The target is a TNase-like domain-containing protein from Thalassospira. Its site is a mostly helical patch where hydrophobic side chains lie among positively charged ones, and the binder is a nanobody.

Target sequence: MALVVIAGGLAIAPVFETDLHKGPAAVIDADTLQINDTRYRLYGVDAVEANQMCRKPDGTPWPCGQQAIVALSSLLRGREVACEAWQGDLRDTYDRLIAICHAGADNLAEWLVKNGWAVADPDANRLYNYTAVERTAKFLGKGIWSGGFEQPQDWRTLQTGKE

Starting nanobody: QVQLQESGGGSVQPGGSLTLSCAASGYISKYSAMGWFRQAPGKENEGVAAIDVPEGVTTYADSVKGRFTISRDNAKDTVYLRMNSLKPEDTAIYYCASRDFDERTNEYYTYWGQGTQVTVSS

Folding the sequences together gives this model.
């Protein structure tokens, strides 16, 4: 809320502050971006992990995590990314700001799901629920849907258990 | 349990347009997707376009973005593929497909049409 001073006295009116964070973005992994000193976690999706391997239809592995990073980085090259905090300053356990991020007309979480780099969170808020997009990506065999893969959450668990 | 019948294929000059239709008979789940695949001679089957039945969200192969449009008429249980700016590379047998959820088996099944030939040549 903004404050406004009016002649003849002090009057207070709300000033709208934006949670919008803008700038060139570094892709840390497919669902994590950095703009300036802030890291953002894309709301509503779980993308393949940076070290994740997926399988081709014949079972041979391919580096789907790195390819997702390359694909998203290519989309963002030379573009301004604008993020808006989801429900204020909500942060995850890694101190990432949970956000909705865009580059122009491209909603980045939606783009990841549409191109087969992330799974949709079926319990996400209706405005940012990507299960319909996921169904079309699965249907077309986009990205990770071209073969087999572990859910990213399960991949994380498997890597922890290897210790 | 779902029968899919394609129509609208044919021959056309490069730059021309065709609209394919896929009529579905039987039950179409509101949690399914419908769409089109194509297979050119000597090539693998390629997904072309998909539409999500519950919400109507569409997704396209990169090779056809901006030229093809998928749509659905819920009243007729019919899916359309409008193909503009056709190229010789679009020559293929086009197959309609539906991916439906079967409540009895708790599994998704893919149903295929018989295919319709599209030929783009000068």
């Amino acid at each position: 809320m903004a404050l406004v001073v009016i002649a003849g006295g002090l009057a207070i009116a709300p000033v709208f502050e934006t949670d919008l964070h803008k700038g060139p973005a570094a892709v840390i992994d497919a669902d994590t971006l950095q703009i300036n000193d802030t890291r953002y976690r894309l709301y509503g999706v779980d993308a393949v992990e940076a070290n994740q391997m997926c399988r081709k239809p014949d079972g041979t592995p391919w580096p789907c995590g790195q390819q997702a990073i390359v694909a998203l980085s290519s989309l963002l090259r030379g573009r301004e990314v604008a993020c808006e905090a989801w429900q204020g300053d909500l942060r995850d356990t890694y101190d990432r700001l949970i956000a909705i991020c865009h580059a122009g007309a491209d909603n980045l979480a939606e783009w990841l799901v549409k191109n087969g780099w992330a799974v949709a969170d079926p319990d996400a808020n209706r405005l940012y629920n990507y299960t319909a997009v996921e169904r079309t990506a699965k249907f077309l065999g986009k990205g990770i849907w071209s073969g087999g893969f572990e859910q990213p959450q399960d991949w994380r668990t498997l890597q922890t258990g290897k210790e | 349990q779902v029968q899919l019948q394609e129509s609208g294929g044919g021959s056309v000059q490069p730059g021309g347009s065709l609209t394919l239709s896929c009529a579905a008979s039987g039950y179409i789940s509101k949690y399914s997707a419908m769409g089109w695949f194509r297979q050119a001679p000597g090539k693998e089957n390629e997904g072309v376009a998909a539409i999500d039945v519950p919400e109507g969200v569409t997704t396209y192969a990169d090779s056809v973005k901006g030229r093809f449009t998928i749509s659905r008429d819920n009243a007729k249980d019919t899916v359309y593929l409008r193909m503009n700016s056709l190229k010789p590379e679009d020559t293929a047998i086009y197959y309609c497909a539906s991916r439906d959820f079967d409540e009895r088996t708790n599994e998704y099944y893919t149903y295929w049409g018989q295919g319709t030939q599209v030929t783009v040549s000068s």

All structures and binding effects here are computed, and would take experiments to confirm. Numbering runs sequentially along each chain, without an antibody scheme.

At the start, the target's F139 is surrounded by the binder's A33, F37, A50, A97 and R99. CDR2 also covers target K114, A132, V133, T136 and L140, and its D52 forms a salt bridge with target R135.

## Variant 1: Y108P

Y108P replaces a CDR3 tyrosine that has no lasting contact with the target. Does it give better predicted affinity than the starting design has?

Yes, predicted affinity is better, and this becomes the current lead. The proline makes no stable contact either, but binder F101 now rests against target K138. Proline restricts the backbone, so it may help by shaping the loop.

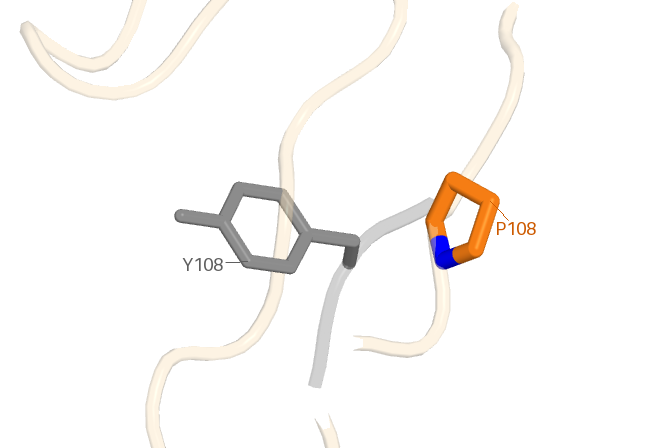
Y108P, with the old binder overlaid on the new pose, the old side chain gray and the new orange; target residues, blue in the close-ups, are too distant to appear. These views use one predicted model apiece and draw its polar contacts as dashes; the text counts only contacts that most of the models share.

## Variant 2: S32G and V57T

S32G changes a CDR1 serine that grazes target R135, and V57T a CDR2 valine lying against target A132 and V133. Is predicted binding up, down or flat?

Down, so the current lead stays. The binder repositions, with T57 against target R135 and G32 out of steady contact. A polar hydroxyl may suit the nonpolar patch less than valine does, though glycine could also loosen CDR1.

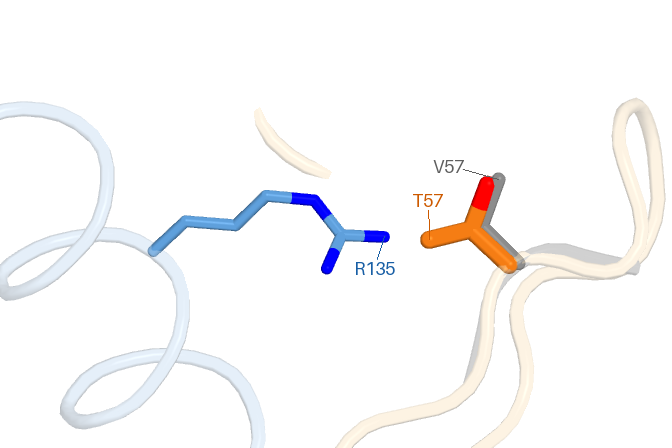
V57T beside target R135, with the old binder overlaid on the new pose.

## Variant 3: Y31N and M34A

Y31N and M34A shrink CDR1 residues that only brush target R135 and F139, respectively. Would you keep this variant or drop it?

Either way; predicted binding hardly shifts, and neither mutation is carried forward. Both new residues retain the faint contacts, suggesting that the larger side chains add little.

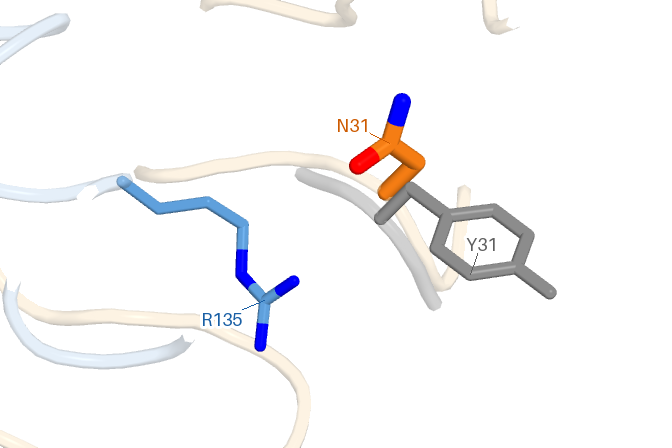
Y31N near target R135.

## Variant 4: A33V and E107D

A33V enlarges a CDR1 alanine touching target R135 and F139, while E107D shortens a CDR3 glutamate with no regular target partner. Is predicted affinity better than the current lead's?

Yes, modelled affinity improves, and both mutations join Y108P in the current lead. V33 keeps alanine's contacts and adds target T136, while D107 stays unengaged. The backbone of binder T58 gains a hydrogen bond to target K114, and binder D62 a salt bridge to target K142. Valine plausibly fills a small gap, although the paired change leaves the credit uncertain.

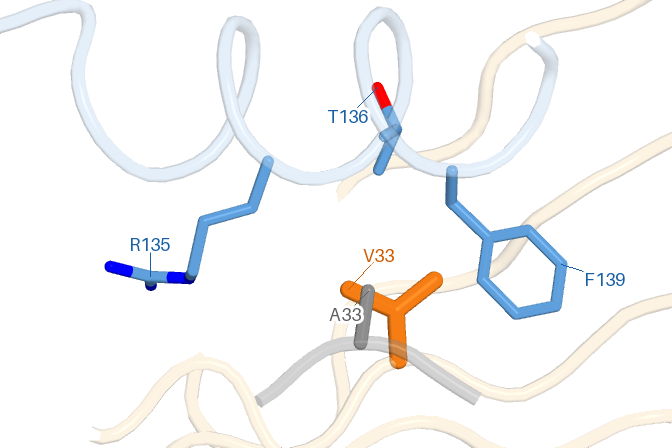
A33V with target R135, T136 and F139.

## Variant 5: V33W

V33W puts tryptophan where the CDR1 valine meets target R135, T136 and F139. Up, down or flat: where does predicted binding go?

Far down. W33 loses target T136 and the binder moves, pulling its A50 off target T136 and L140. New hydrogen bonds from CDR3 do not compensate. The indole is probably too big for the space.

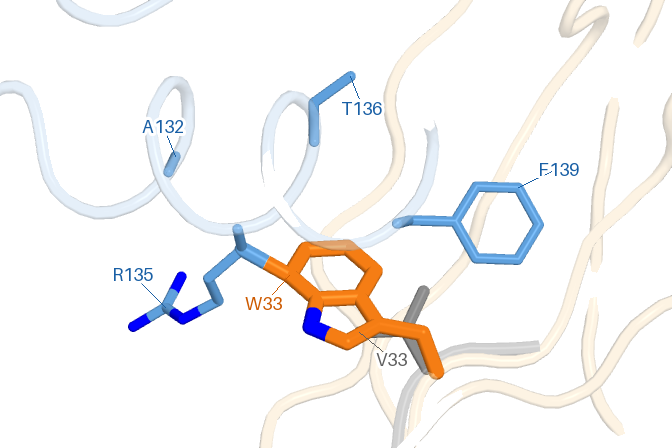
V33W with target A132, R135, T136 and F139, the old binder overlaid on the new pose.

## Variant 6: D52Y and A97V

D52Y replaces the CDR2 aspartate that touches target A132 and pairs with R135. A97V enlarges a CDR3 alanine against target F139. Would you keep the pair or drop it?

Drop it; predicted binding suffers badly. Y52 meets target R135 without a salt bridge, and V97 still touches F139, but the binder reorients and its V33 loses target R135 and T136. Lost charge pairing, crowding or both could be responsible.

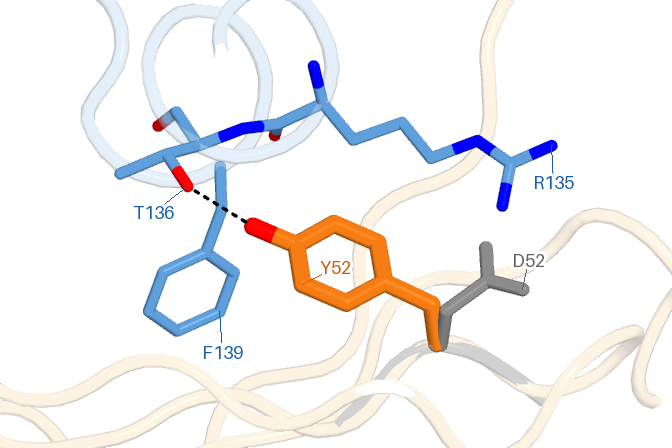
D52Y with target R135, T136 and F139, the old binder overlaid on the new pose.

## Variant 7: V33A and P108Y

V33A trims the CDR1 valine contacting target R135, T136 and F139, and P108Y replaces the noncontacting CDR3 proline. Do these reversions give better predicted affinity than the current lead has?

No, computed affinity is much poorer. A33 holds only target F139, Y108 skims target K138, and the polar links from binder T58 and D62 disappear. Only E107D remains of the adopted mutations, so it appears unable to sustain the gains alone.

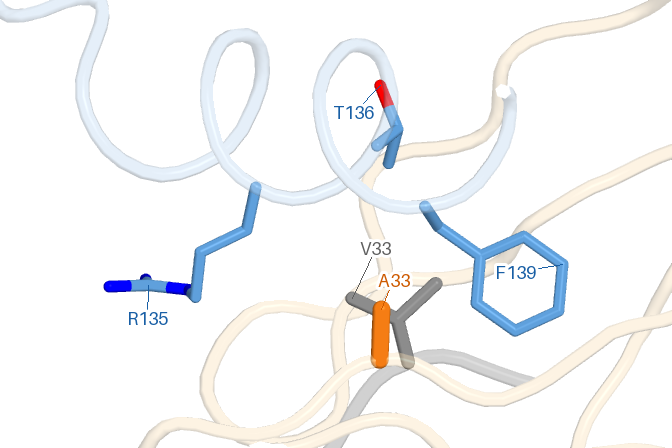
V33A with target R135, T136 and F139.

## Variant 8: S29N

S29N alters a CDR1 serine with no persistent target contact. Is modelled binding up, down or flat?

Flat, and the current lead stands. Asparagine finds no partner either, as seems reasonable for a polar swap outside the interface.

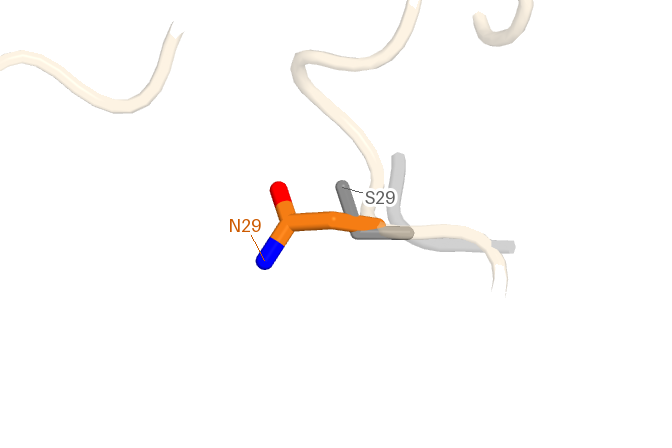
S29N, with no target residue near enough to show.

## Variant 9: T59Q

T59Q lengthens a CDR2 threonine that lies against target K114 and L140 and hydrogen-bonds to T136. Would you keep it or drop it?

Drop it; binding is predicted to suffer. Q59 preserves those contacts and adds a hydrogen bond to the backbone of target K114. However, binder T58 and Y60 lose their backbone hydrogen bonds to target K114 and K142, and binder V33 loses target T136. The longer side chain seems to gain its bond at its neighbours' expense.

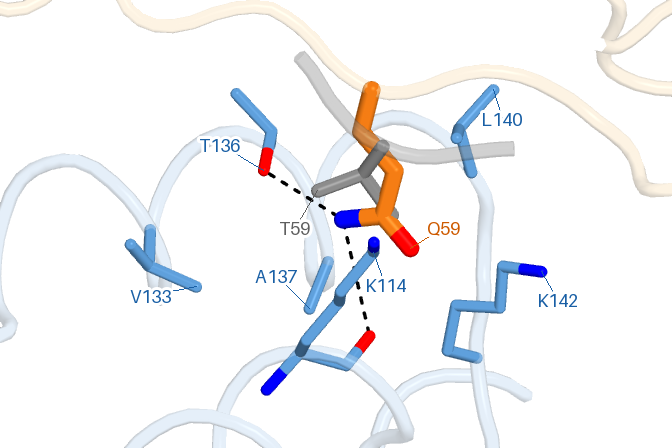
T59Q among target residues including K114, T136, L140 and K142.

## Variant 10: E55S and S98D

E55S shortens a CDR2 glutamate resting on target A132, and S98D adds charge at a CDR3 position that grazes target F139. Does predicted affinity surpass the current lead's?

No, it is about equal, and the pair is left behind. S55 only brushes target A132, and D98 has no stable contact. Both original contacts are probably peripheral.

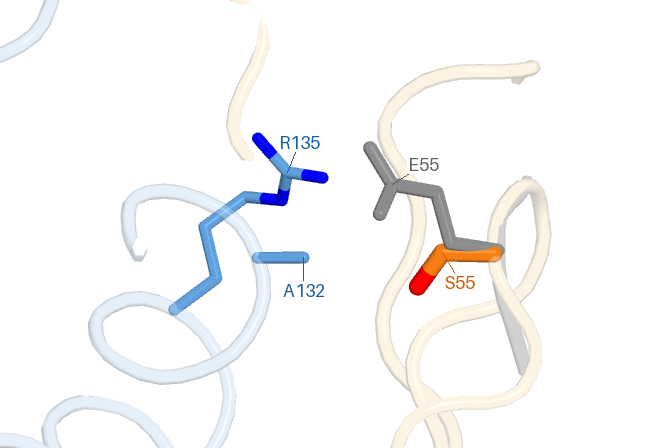
E55S near target A132 and R135.

## Variant 11: G35R

G35R introduces arginine at a CDR1 glycine in faint contact with target F139. Up, down or flat for predicted binding?

Sharply down. No reliable binding arrangement emerges, so new contacts cannot be read. Glycine likely leaves room for the target's ring that a long, charged side chain would take up.

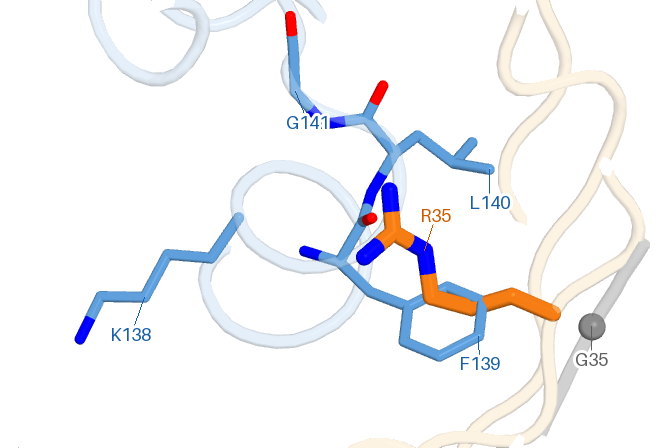
G35R overlaid on the earlier design's pose, with target K138, F139, L140 and G141.

## Variant 12: A50D and E55Y

In CDR2, A50D changes an alanine nestled against target T136, F139 and L140, and E55Y the glutamate on target A132. Would you keep this variant or drop it?

Drop it; expected binding falls steeply, and the binder cannot be placed with confidence. Burying a larger, charged group in alanine's snug space is a likely cause, though the tyrosine may contribute.

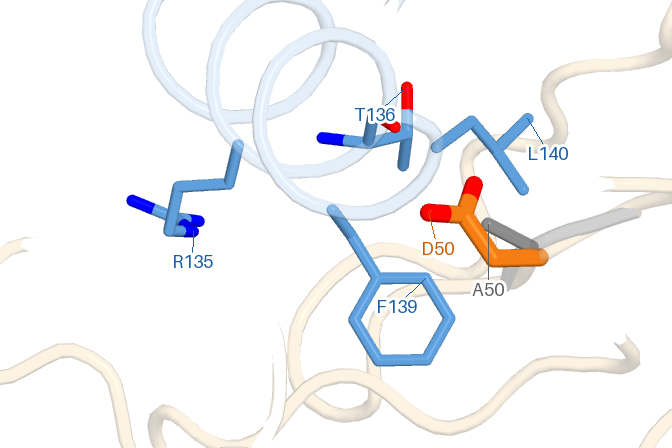
A50D overlaid on the earlier design's pose, with target R135, T136, F139 and L140.

## Variant 13: Y31F and A50E

Y31F removes the hydroxyl from a CDR1 residue skimming target R135, while A50E replaces the CDR2 alanine facing target T136, F139 and L140. Is predicted affinity better than the current lead's?

No, it is far poorer, with no trustworthy pose to inspect. Since binder position 31 tolerates asparagine in variant 3, suspicion falls on glutamate's bulk and charge.

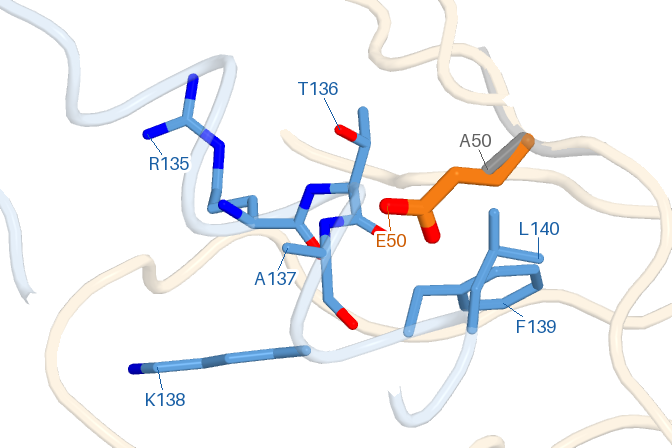
A50E overlaid on the earlier design's pose, with target R135 through L140.

## Variant 14: A50L

A50L alone puts a larger hydrophobic residue at the CDR2 alanine touching target T136, F139 and L140. Does computed binding go up, go down or stay flat?

Far down, again without a dependable pose. Leucine is uncharged, so limited room is the simplest explanation covering all three replacements of this alanine.

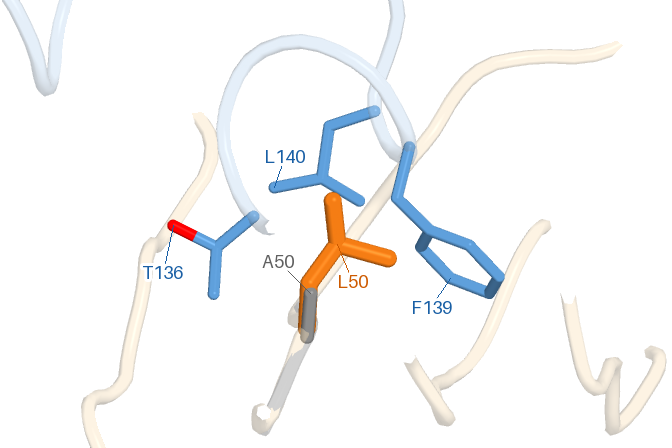
A50L overlaid on the earlier design's pose, with target T136, F139 and L140.

## Variant 15: S98R

S98R swaps the CDR3 serine at the edge of target F139 for arginine. Would you keep it or drop it?

Either way; modelled binding is about the same, and the current lead retains serine. R98 also just grazes target F139. Tolerance of both aspartate and arginine suggests that this side chain points away from the site.

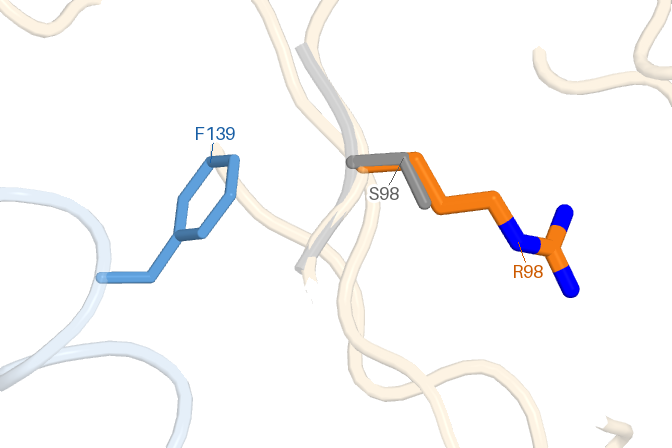
S98R near target F139.

## Variant 16: I51A and F101R

I51A trims a CDR2 residue in slight contact with target T136. F101R replaces the CDR3 ring lying against target R135, K138 and F139. Does the pair improve on the current lead's predicted affinity?

No, predicted affinity is poorer. A51 keeps its slight contact, but R101 disengages and binder V33 loses target T136. Arginine may be repelled by the target's R135 and K138, whose nonpolar stems suit a ring. An effect of I51A cannot be excluded.

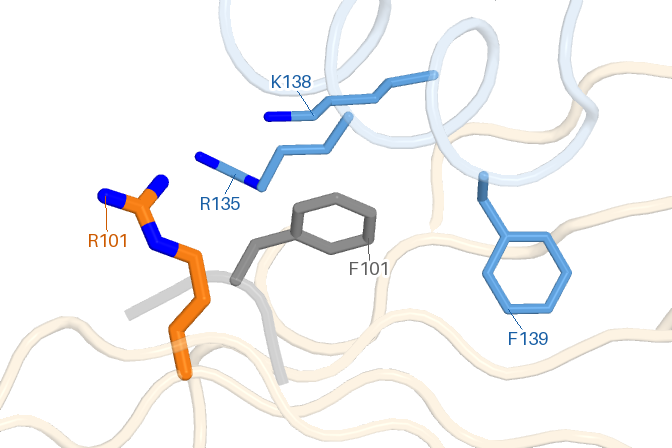
F101R with target R135, K138 and F139.

## Variant 17: V33M

V33M substitutes a longer, flexible chain for the CDR1 valine on target R135, T136 and F139. Is predicted binding up, down or flat?

Down by a wide margin. M33 keeps target R135 and F139, but both it and binder A50 lose target T136. Binder K65 also ends up near the like-charged target K114. As with tryptophan, the side chain seems too long for this space.

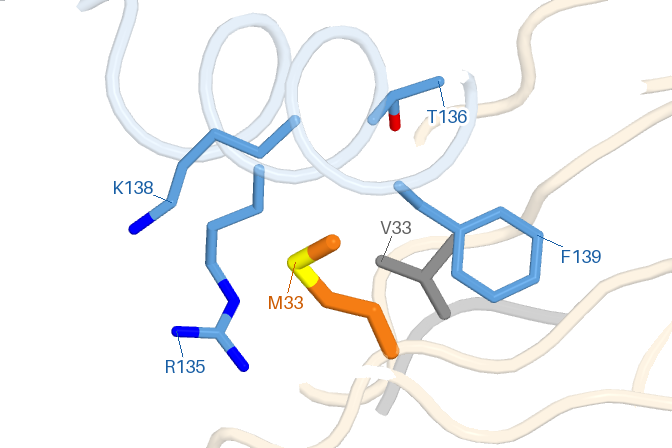
V33M with target R135, T136, K138 and F139.

## Variant 18: T59W and S98A

T59W replaces the CDR2 threonine that touches target K114 and L140 and hydrogen-bonds to T136. S98A changes the CDR3 serine brushing target F139. Would you keep the pair or drop it?

Drop it; predicted binding suffers greatly. W59 lies against target T136 and L140 without the hydrogen bond or the K114 contact, and A98 has no lasting partner. The binder settles differently, its V33 and A50 losing target T136. Given the tolerance at binder position 98, tryptophan's bulk is the likelier cause.

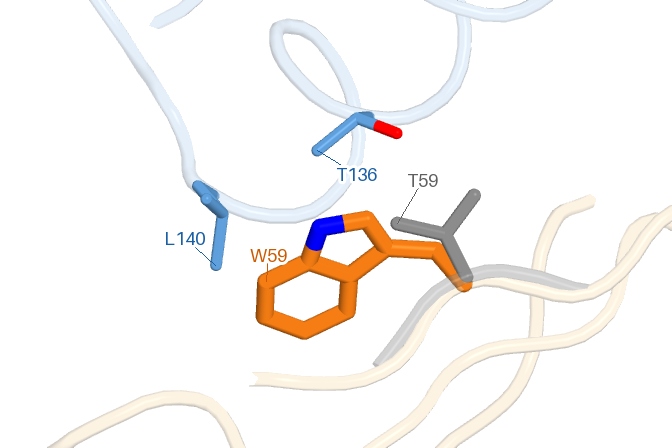
T59W with target T136 and L140, the old binder overlaid on the new pose.

## What the target wants

The best design overall is variant 4, carrying A33V, E107D and Y108P. It is predicted to bind far better than the start, with a confidently modelled interface.

Final nanobody: QVQLQESGGGSVQPGGSLTLSCAASGYISKYSVMGWFRQAPGKENEGVAAIDVPEGVTTYADSVKGRFTISRDNAKDTVYLRMNSLKPEDTAIYYCASRDFDERTNDPYTYWGQGTQVTVSS

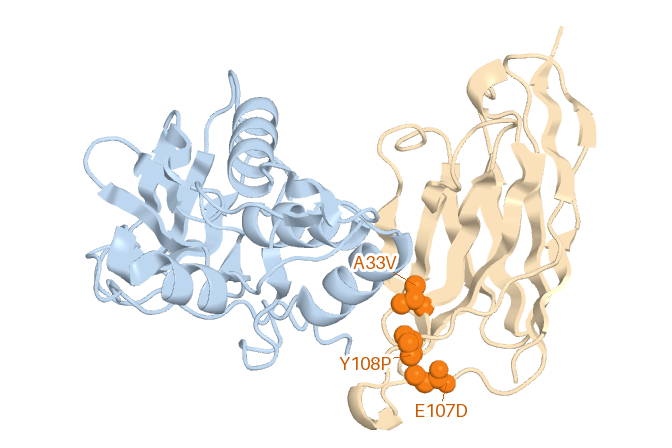
The final complex, with the target pale blue, the binder pale orange and side chains that differ from the start as orange spheres.

The predictions favor a close-fitting pocket around target F139, lined by binder V33, F37, A50, A97, R99 and F101. Size matters most: the preferred residues are glycine at nearby position 35, alanine at 50 and a compact valine at 33. Phenylalanine at 101 appears suited to target R135 and K138, and proline at 108 helps without steady contact of its own.

Around this pocket, the models favor an acidic binder D52 facing target R135, a nonpolar V57 on target A132 and V133, and a short T59 hydrogen-bonded to target T136. The backbones of binder T58 and Y60, along with D62, hold the target's K114 and K142.

Binder positions 29, 31, 34 and 98 accept some changes without predicted gain, as does 55 with serine. The predictions argue against enlarging 35, 50 or 59 and against exceeding valine's size at 33. Less certainly, because the mutations come in pairs, they also disfavor losing the acid at 52 or placing a positive charge at 101.